User: How does a small protein grip a surface where bulky tryptophans lie beside glycines, which offer little but backbone? My target is a VapA/VapB family virulence-associated protein from an unclassified Streptomyces, and my design is a 68-residue minibinder.

Target: MTEQKTHRTVSPEIVAHDFATSMHGAMDQRKIDATVEALLSSQTGYPATLTTWGAPLPWTKFEVAITGGKTFRGGIWRGNGNRIARPGDDTESAPGMVYTDDIDALYNNTVSCQYNATVAYVNINWFDGDSNLLGNFQAATPSTLVGVGGGSGSWS

Starting binder: DEELLKELEAKLKKTGKNFFFGFEEDDEKYKEMHELVQKYLKTGDRKILREIVKKFGEEFKEFLEFIK

Advisor: In general, nonpolar side chains can cover rings and flat backbone, while polar groups need well-placed partners to repay the water they shed. Every structure and outcome here is a model's prediction, not an experimental result.

User: Could p.Phe63Glu with p.Ile67Thr give the binder a tighter hold?

Advisor: No, a looser hold is predicted. In binder helix 3, Phe63 lies against target Trp59, Gly75, Trp77 and Ser152, while binder Ile67 covers target Gly74 and Gly153. The variant cannot be placed reliably. Polar replacements probably suit this patch poorly, and the starting design remains the current lead.

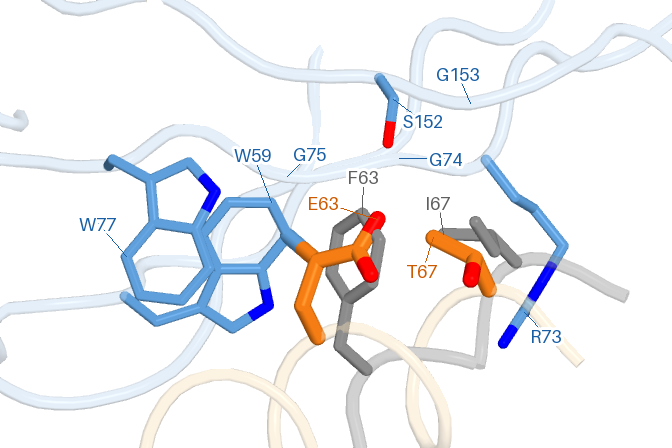
Substitutions p.Phe63Glu and p.Ile67Thr near target Trp59, Gly74 and Trp77, with old side chains gray, new ones orange and target residues blue. Dashes in these pictures mark polar contacts in a single prediction; the text goes by what most predictions agree on, which may be fewer bonds.

User: Can I order p.Asn18His with p.Asp26Pro without worrying about losing binding?

Advisor: Yes, predicted binding holds steady. In the binder's loop, His18 keeps asparagine's hydrogen bond to target Ser131 and adds contact with target Ser112 and Phe127. Binder position 26 stays peripheral. Neither substitution is carried forward.

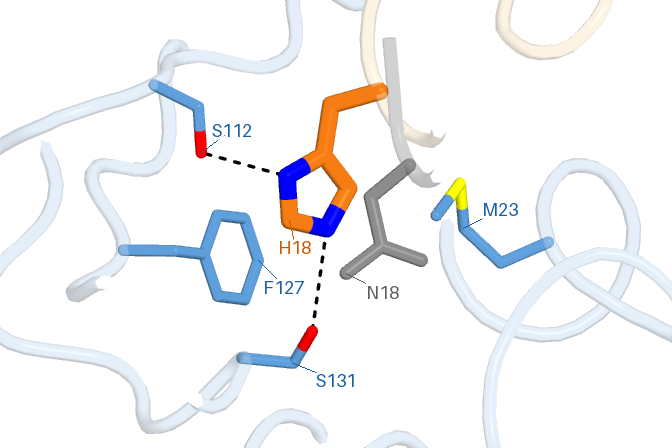
Substitution p.Asn18His near target Ser112, Phe127 and Ser131.

User: After p.Glu25Asp, p.Glu59Pro and p.Phe60Tyr, does it bind more or less avidly?

Advisor: Far less avidly, the model suggests. Originally, the binder's loop Glu25 meets target Gly79, and its helix 3 residues Glu59 and Phe60 meet target Trp77. No dependable arrangement emerges afterward. Proline may disrupt the helix, but this step cannot separate the substitutions.

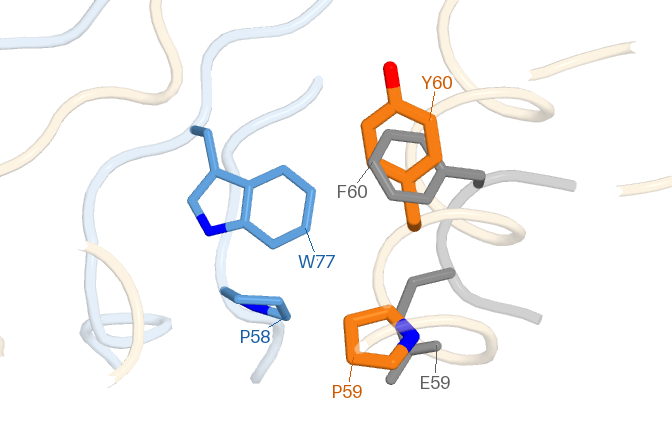
Substitutions p.Glu59Pro and p.Phe60Tyr near target Pro58 and Trp77.

User: Could p.Ile67Asn alone tighten the hold?

Advisor: No, the predicted hold is much looser. Isoleucine covers target Gly74 and Gly153 and makes a backbone hydrogen bond to target Ser154, whereas the asparagine variant finds no convincing placement. These flat glycines apparently favor a hydrocarbon cover.

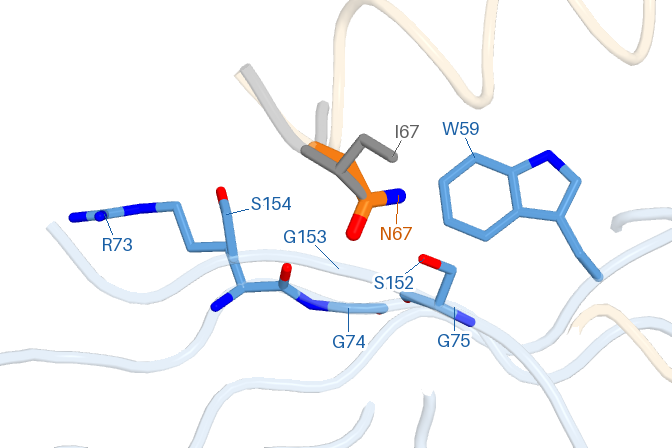
Substitution p.Ile67Asn near target Gly74, Gly153 and Ser154.

User: Can I order p.His34Met without losing binding?

Advisor: No, binding is expected to drop. In binder helix 2, histidine rests against target Gly79, while methionine only grazes target Trp77. A flat ring may fit that target loop better.

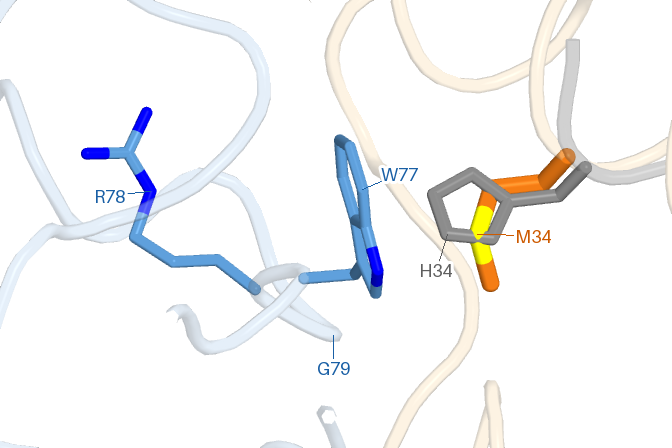
Substitution p.His34Met near target Trp77 and Gly79.

User: After p.Thr15Val and p.Phe66Trp, is binding more or less avid?

Advisor: More avid, by prediction, and this becomes the current lead. Val15 in binder helix 1 settles against target Val111, which threonine only brushes. Binder Trp66 keeps phenylalanine's contacts with target Trp59, Lys61, Arg73 and Gly74, reaches target Trp53, and hydrogen-bonds to the backbone of that glycine. A broader ring with an NH donor plausibly suits this patch, though either substitution could contribute.

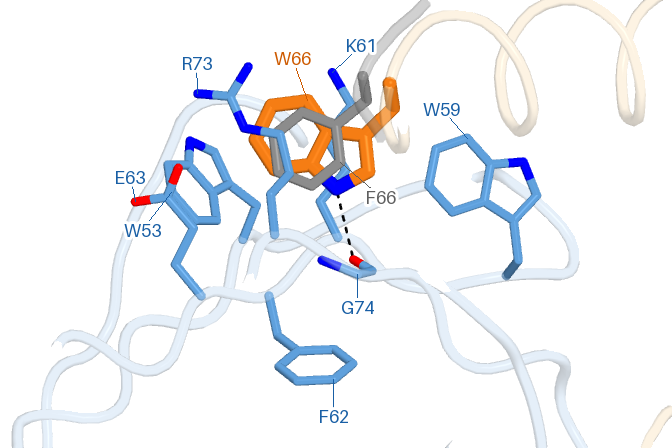
Substitution p.Phe66Trp near target Trp53, Trp59 and Gly74.

User: Could p.Asp26Lys give a tighter hold?

Advisor: Yes, a tighter hold is predicted, and it joins the current lead. In this binder loop position, aspartate has no lasting contact and lysine merely skims target Gly81. Binder Glu25 even loses a salt bridge to target Arg78, so the contacts do not explain the gain.

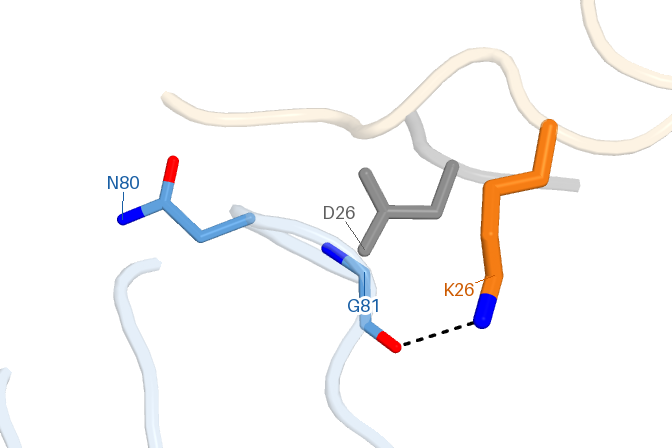
Substitution p.Asp26Lys near target Asn80 and Gly81.

User: Is p.Gly22Asn safe to order?

Advisor: No, predicted binding drops. Glycine hardly reaches the target, while asparagine meets target Ala26. Added contact does not account for a loss; perhaps the binder's loop needs glycine's backbone freedom.

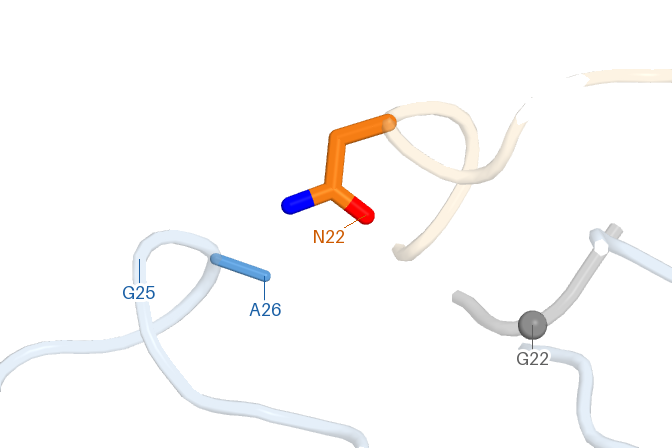
Substitution p.Gly22Asn near target Gly25 and Ala26.

User: After p.Lys14Arg, does it bind more or less avidly?

Advisor: Less avidly, in the model. Either side chain reaches target Val111 from binder helix 1. Binder Ile67 loses its backbone hydrogen bond to target Ser154, but the connection is unclear.

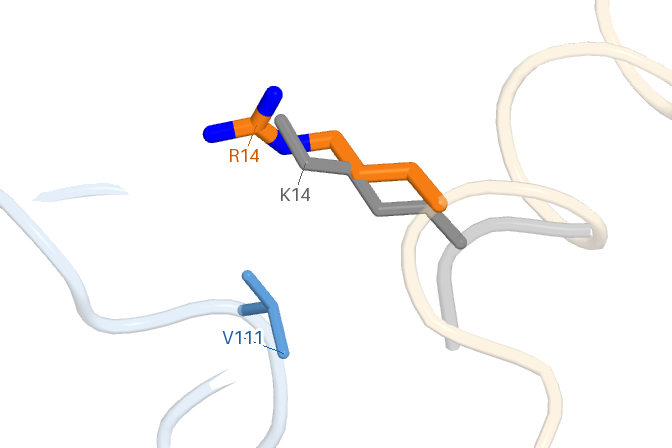
Substitution p.Lys14Arg beside target Val111.

User: Could p.Phe23Val, p.Glu62Met and p.Ile67Tyr strengthen the hold?

Advisor: No, the computed hold is far looser. Binder loop position 23 gives up target Pro58, Trp77 and Arg78, and binder position 62 loses target Trp59. Binder Tyr67 leaves target Ser152 and Gly153 for the strand around target Thr60, and the binder shifts. Lost loop coverage and excess bulk in helix 3 are both plausible causes.

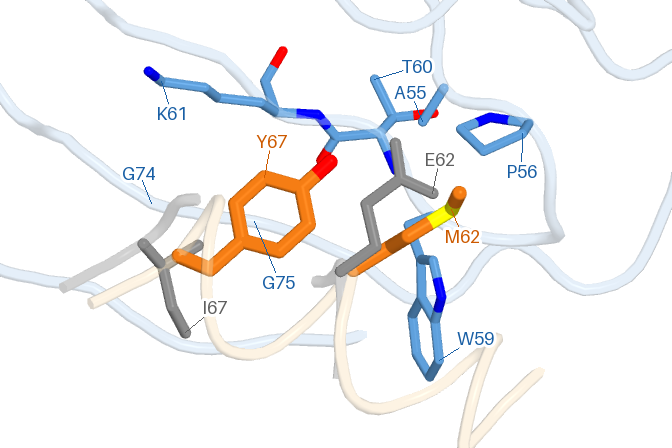
Substitutions p.Ile67Tyr and p.Glu62Met near target Pro56, Trp59 and Thr60.

User: Can I order p.Phe23Thr, p.Met33Phe and p.Phe63Leu without sacrificing binding?

Advisor: No, a large drop is predicted. Binder Thr23 trades the ring's contacts for a hydrogen bond to target Gly150's backbone. Binder position 33 still meets target Trp77, but binder Leu63 retains only target Trp59. Removing rings from around target Trp77 may be the cost.

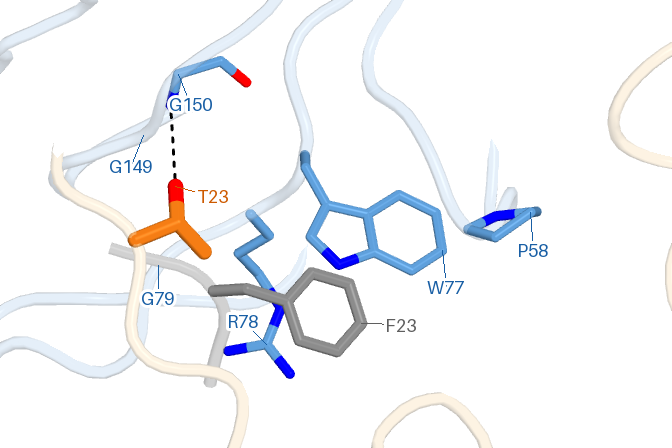
Substitution p.Phe23Thr near target Pro58, Trp77 and Gly150.

User: With p.Lys14Ser, p.Phe21Thr and p.Trp66Tyr, is binding more or less avid?

Advisor: Far less avid, as modelled. Binder Ser14 scarcely reaches target Val111, lysine's partner. In the binder's loop, Phe21 nestles against target Met23, Ala26 and Gln114, whereas threonine makes only glancing contact. Binder Tyr66 loses target Trp53 and the hydrogen bond to target Gly74. Every side chain shrinks, so the blame may be shared.

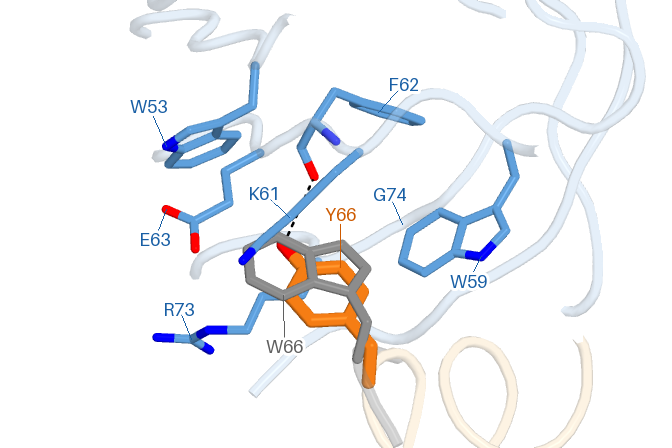
Substitution p.Trp66Tyr near target Trp53, Trp59 and Gly74.

User: Could p.Gly22Asn paired with p.Tyr30Leu tighten the hold?

Advisor: No, it is predicted to loosen. Binder Asn22 just brushes target Ala26, and Leu30 in binder helix 2 meets target Pro58 as tyrosine does. These contacts explain little, though the result matches p.Gly22Asn alone.

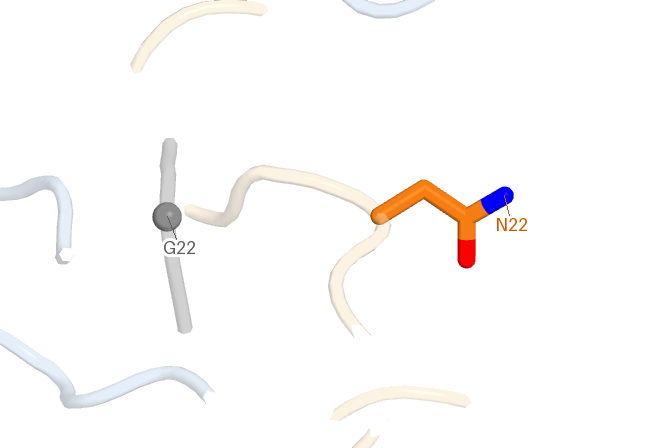
Substitution p.Gly22Asn, with no target residue close enough to draw.

User: Can I order p.Lys11Tyr, p.Lys29Trp and p.Tyr30Leu without losing binding?

Advisor: Yes, binding is expected to improve, and all three enter the current lead. Binder Tyr11 lies against target Ser152, replacing lysine's hydrogen bond. Binder position 29, previously without a stable partner, now spans target Pro58, Trp77, Gly79 and Asn80, while binder Leu30 withdraws from target Pro58. The binder shifts, bringing its Phe21 against target Met27, Phe127 and Ser131. Tryptophan's broad face is an appealing explanation, but it is not tested alone.

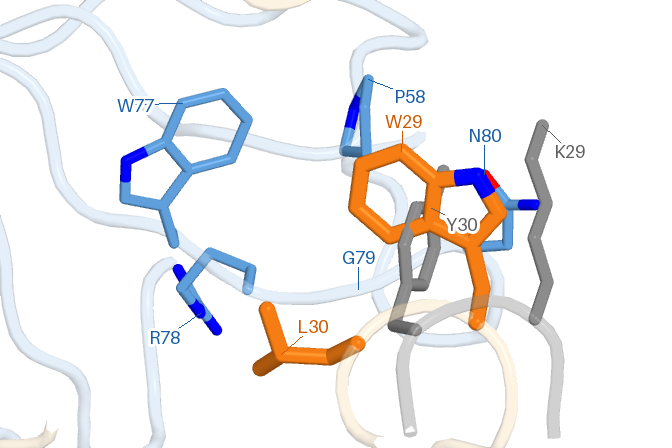
Substitutions p.Lys29Trp and p.Tyr30Leu near target Pro58, Trp77 and Asn80.

User: After p.Asn18Met and p.Glu24Ala, does it bind more or less avidly?

Advisor: Less avidly, the prediction says. Binder Asn18 hydrogen-bonds to target Ser112, Ser131 and the Asp128 backbone; methionine occupies the area without those bonds. Binder Ala24 loses glutamate's contact with target Val148, and binder Phe21 loses its backbone bond to target Gly150. The loop probably becomes less well anchored.

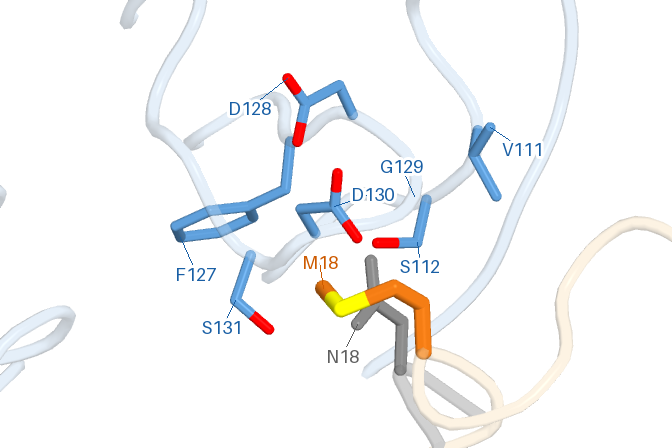
Substitution p.Asn18Met near target Ser112, Asp128 and Ser131.

User: Could p.Asp27Thr, p.Trp66Glu and p.Ile67Gln give a firmer hold?

Advisor: No, the modelled hold is much weaker. In the binder's loop, Thr27 lacks aspartate's hydrogen bonds to the backbone of target Asn80 and Gly81. Binder Glu66 forms a salt bridge with target Lys61 but abandons target Trp53, Arg73 and Gly74. Binder Gln67 hydrogen-bonds to target Ser152 and Gly153. The new polar links apparently cannot repay what is lost.

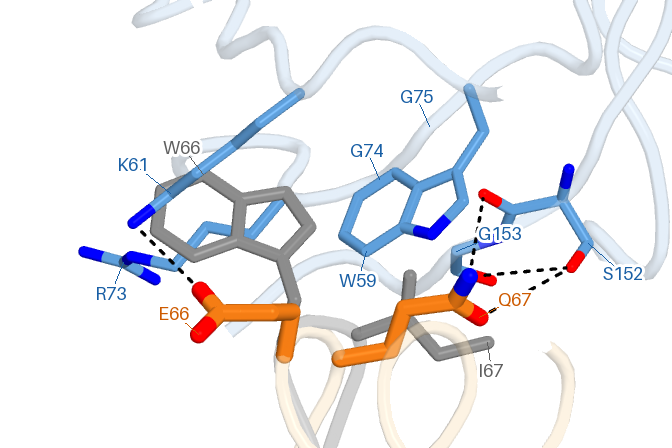
Substitutions p.Ile67Gln and p.Trp66Glu near target Lys61, Gly74 and Ser152.

User: Is p.Asp27Tyr with p.Met33Ala safe to order?

Advisor: No, predicted binding falls sharply. Binder Tyr27 loses aspartate's bonds to the target backbone, and binder Ala33 no longer reaches target Trp77. Binder Trp29 also slips off target Gly79 and Asn80, suggesting that its neighbors help position it.

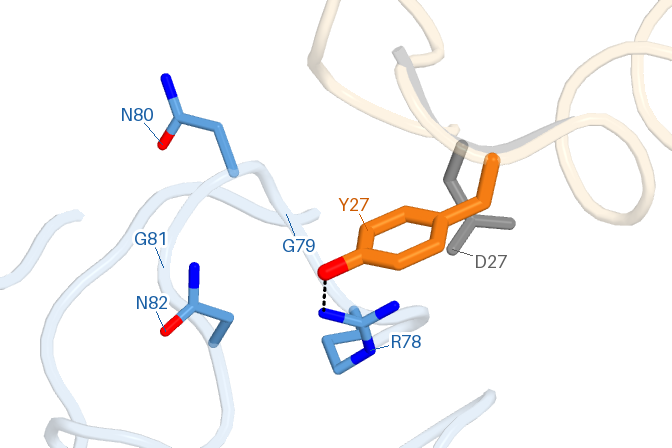
Substitution p.Asp27Tyr near target Gly79, Asn80 and Gly81.

User: After p.Asn18Gly and p.Trp66Phe, is binding more or less avid?

Advisor: Much less avid, by prediction. Glycine removes binder Asn18's hydrogen bonds. Binder Phe66 touches the same residues as tryptophan but loses the bond to target Gly74, while gaining a backbone bond to target Arg73. Side-chain hydrogen bonding seems important at one or both positions.

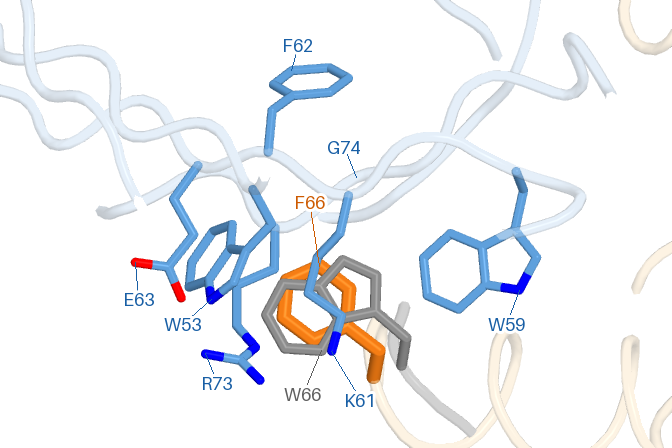
Substitution p.Trp66Phe near target Trp53, Arg73 and Gly74.

User: Could p.Phe21Trp with p.Asp27Leu tighten the hold?

Advisor: No, a far looser hold is predicted. Binder Trp21 loses phenylalanine's seat around target Met23 and Phe127, perhaps because it is too large. Binder Leu27 cannot make aspartate's hydrogen bonds, and binder Trp29 parts from target Trp77, Gly79 and Asn80.

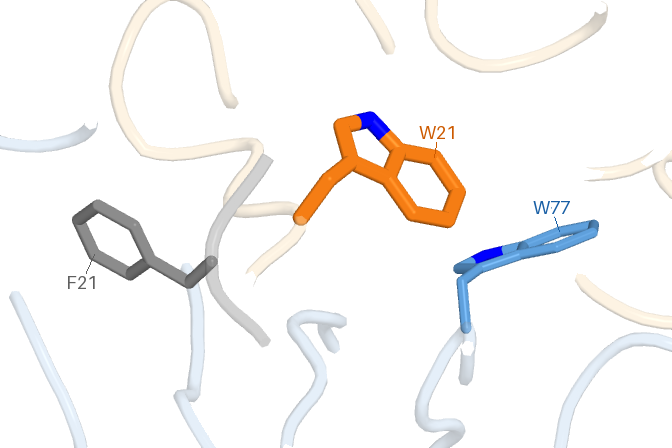
Substitution p.Phe21Trp with target Trp77.

User: Which design comes out best, and what does this target want?

Advisor: The best design is: DEELLKELEAYLKKVGKNFFFGFEEKDEWLKEMHELVQKYLKTGDRKILREIVKKFGEEFKEFLEWIK

It carries p.Lys11Tyr, p.Thr15Val, p.Asp26Lys, p.Lys29Trp, p.Tyr30Leu and p.Phe66Trp. Its predicted binding is far better than the starting design's, and its interface is modelled with confidence.

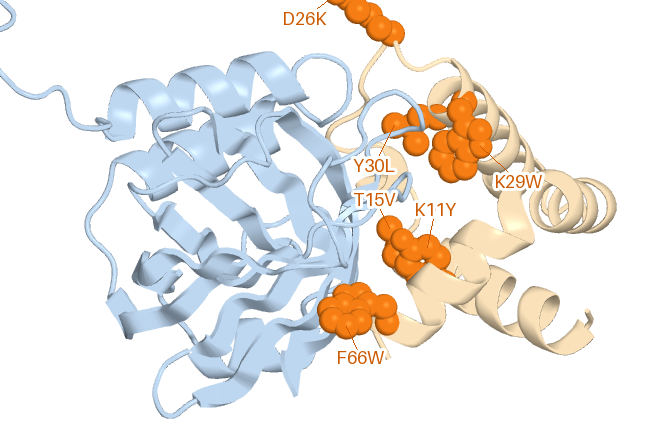
The final complex, with the target pale blue, the binder pale orange and side chains that differ from the start as orange spheres.

The predictions favor broad, largely nonpolar coverage around target Trp59 and Trp77, supplied by binder Trp29, Met33, Phe60, Phe63 and Trp66, the last also bonding to target backbone. They favor compact hydrocarbon at binder position 67, over the target's glycines, and phenylalanine at binder position 21, beside target Met23 and Phe127. In the binder's loop, short polar Asn18 and Asp27 supply hydrogen bonds to target serines and backbone.

Single substitutions support keeping binder Lys14, Gly22, Lys26, His34 and Ile67; the other preferences are inferred from combined changes. The predictions disfavor making helix 3's nonpolar face polar, shrinking its rings or introducing proline there, resizing binder Phe21, and stripping the loop of its hydrogen-bonding side chains.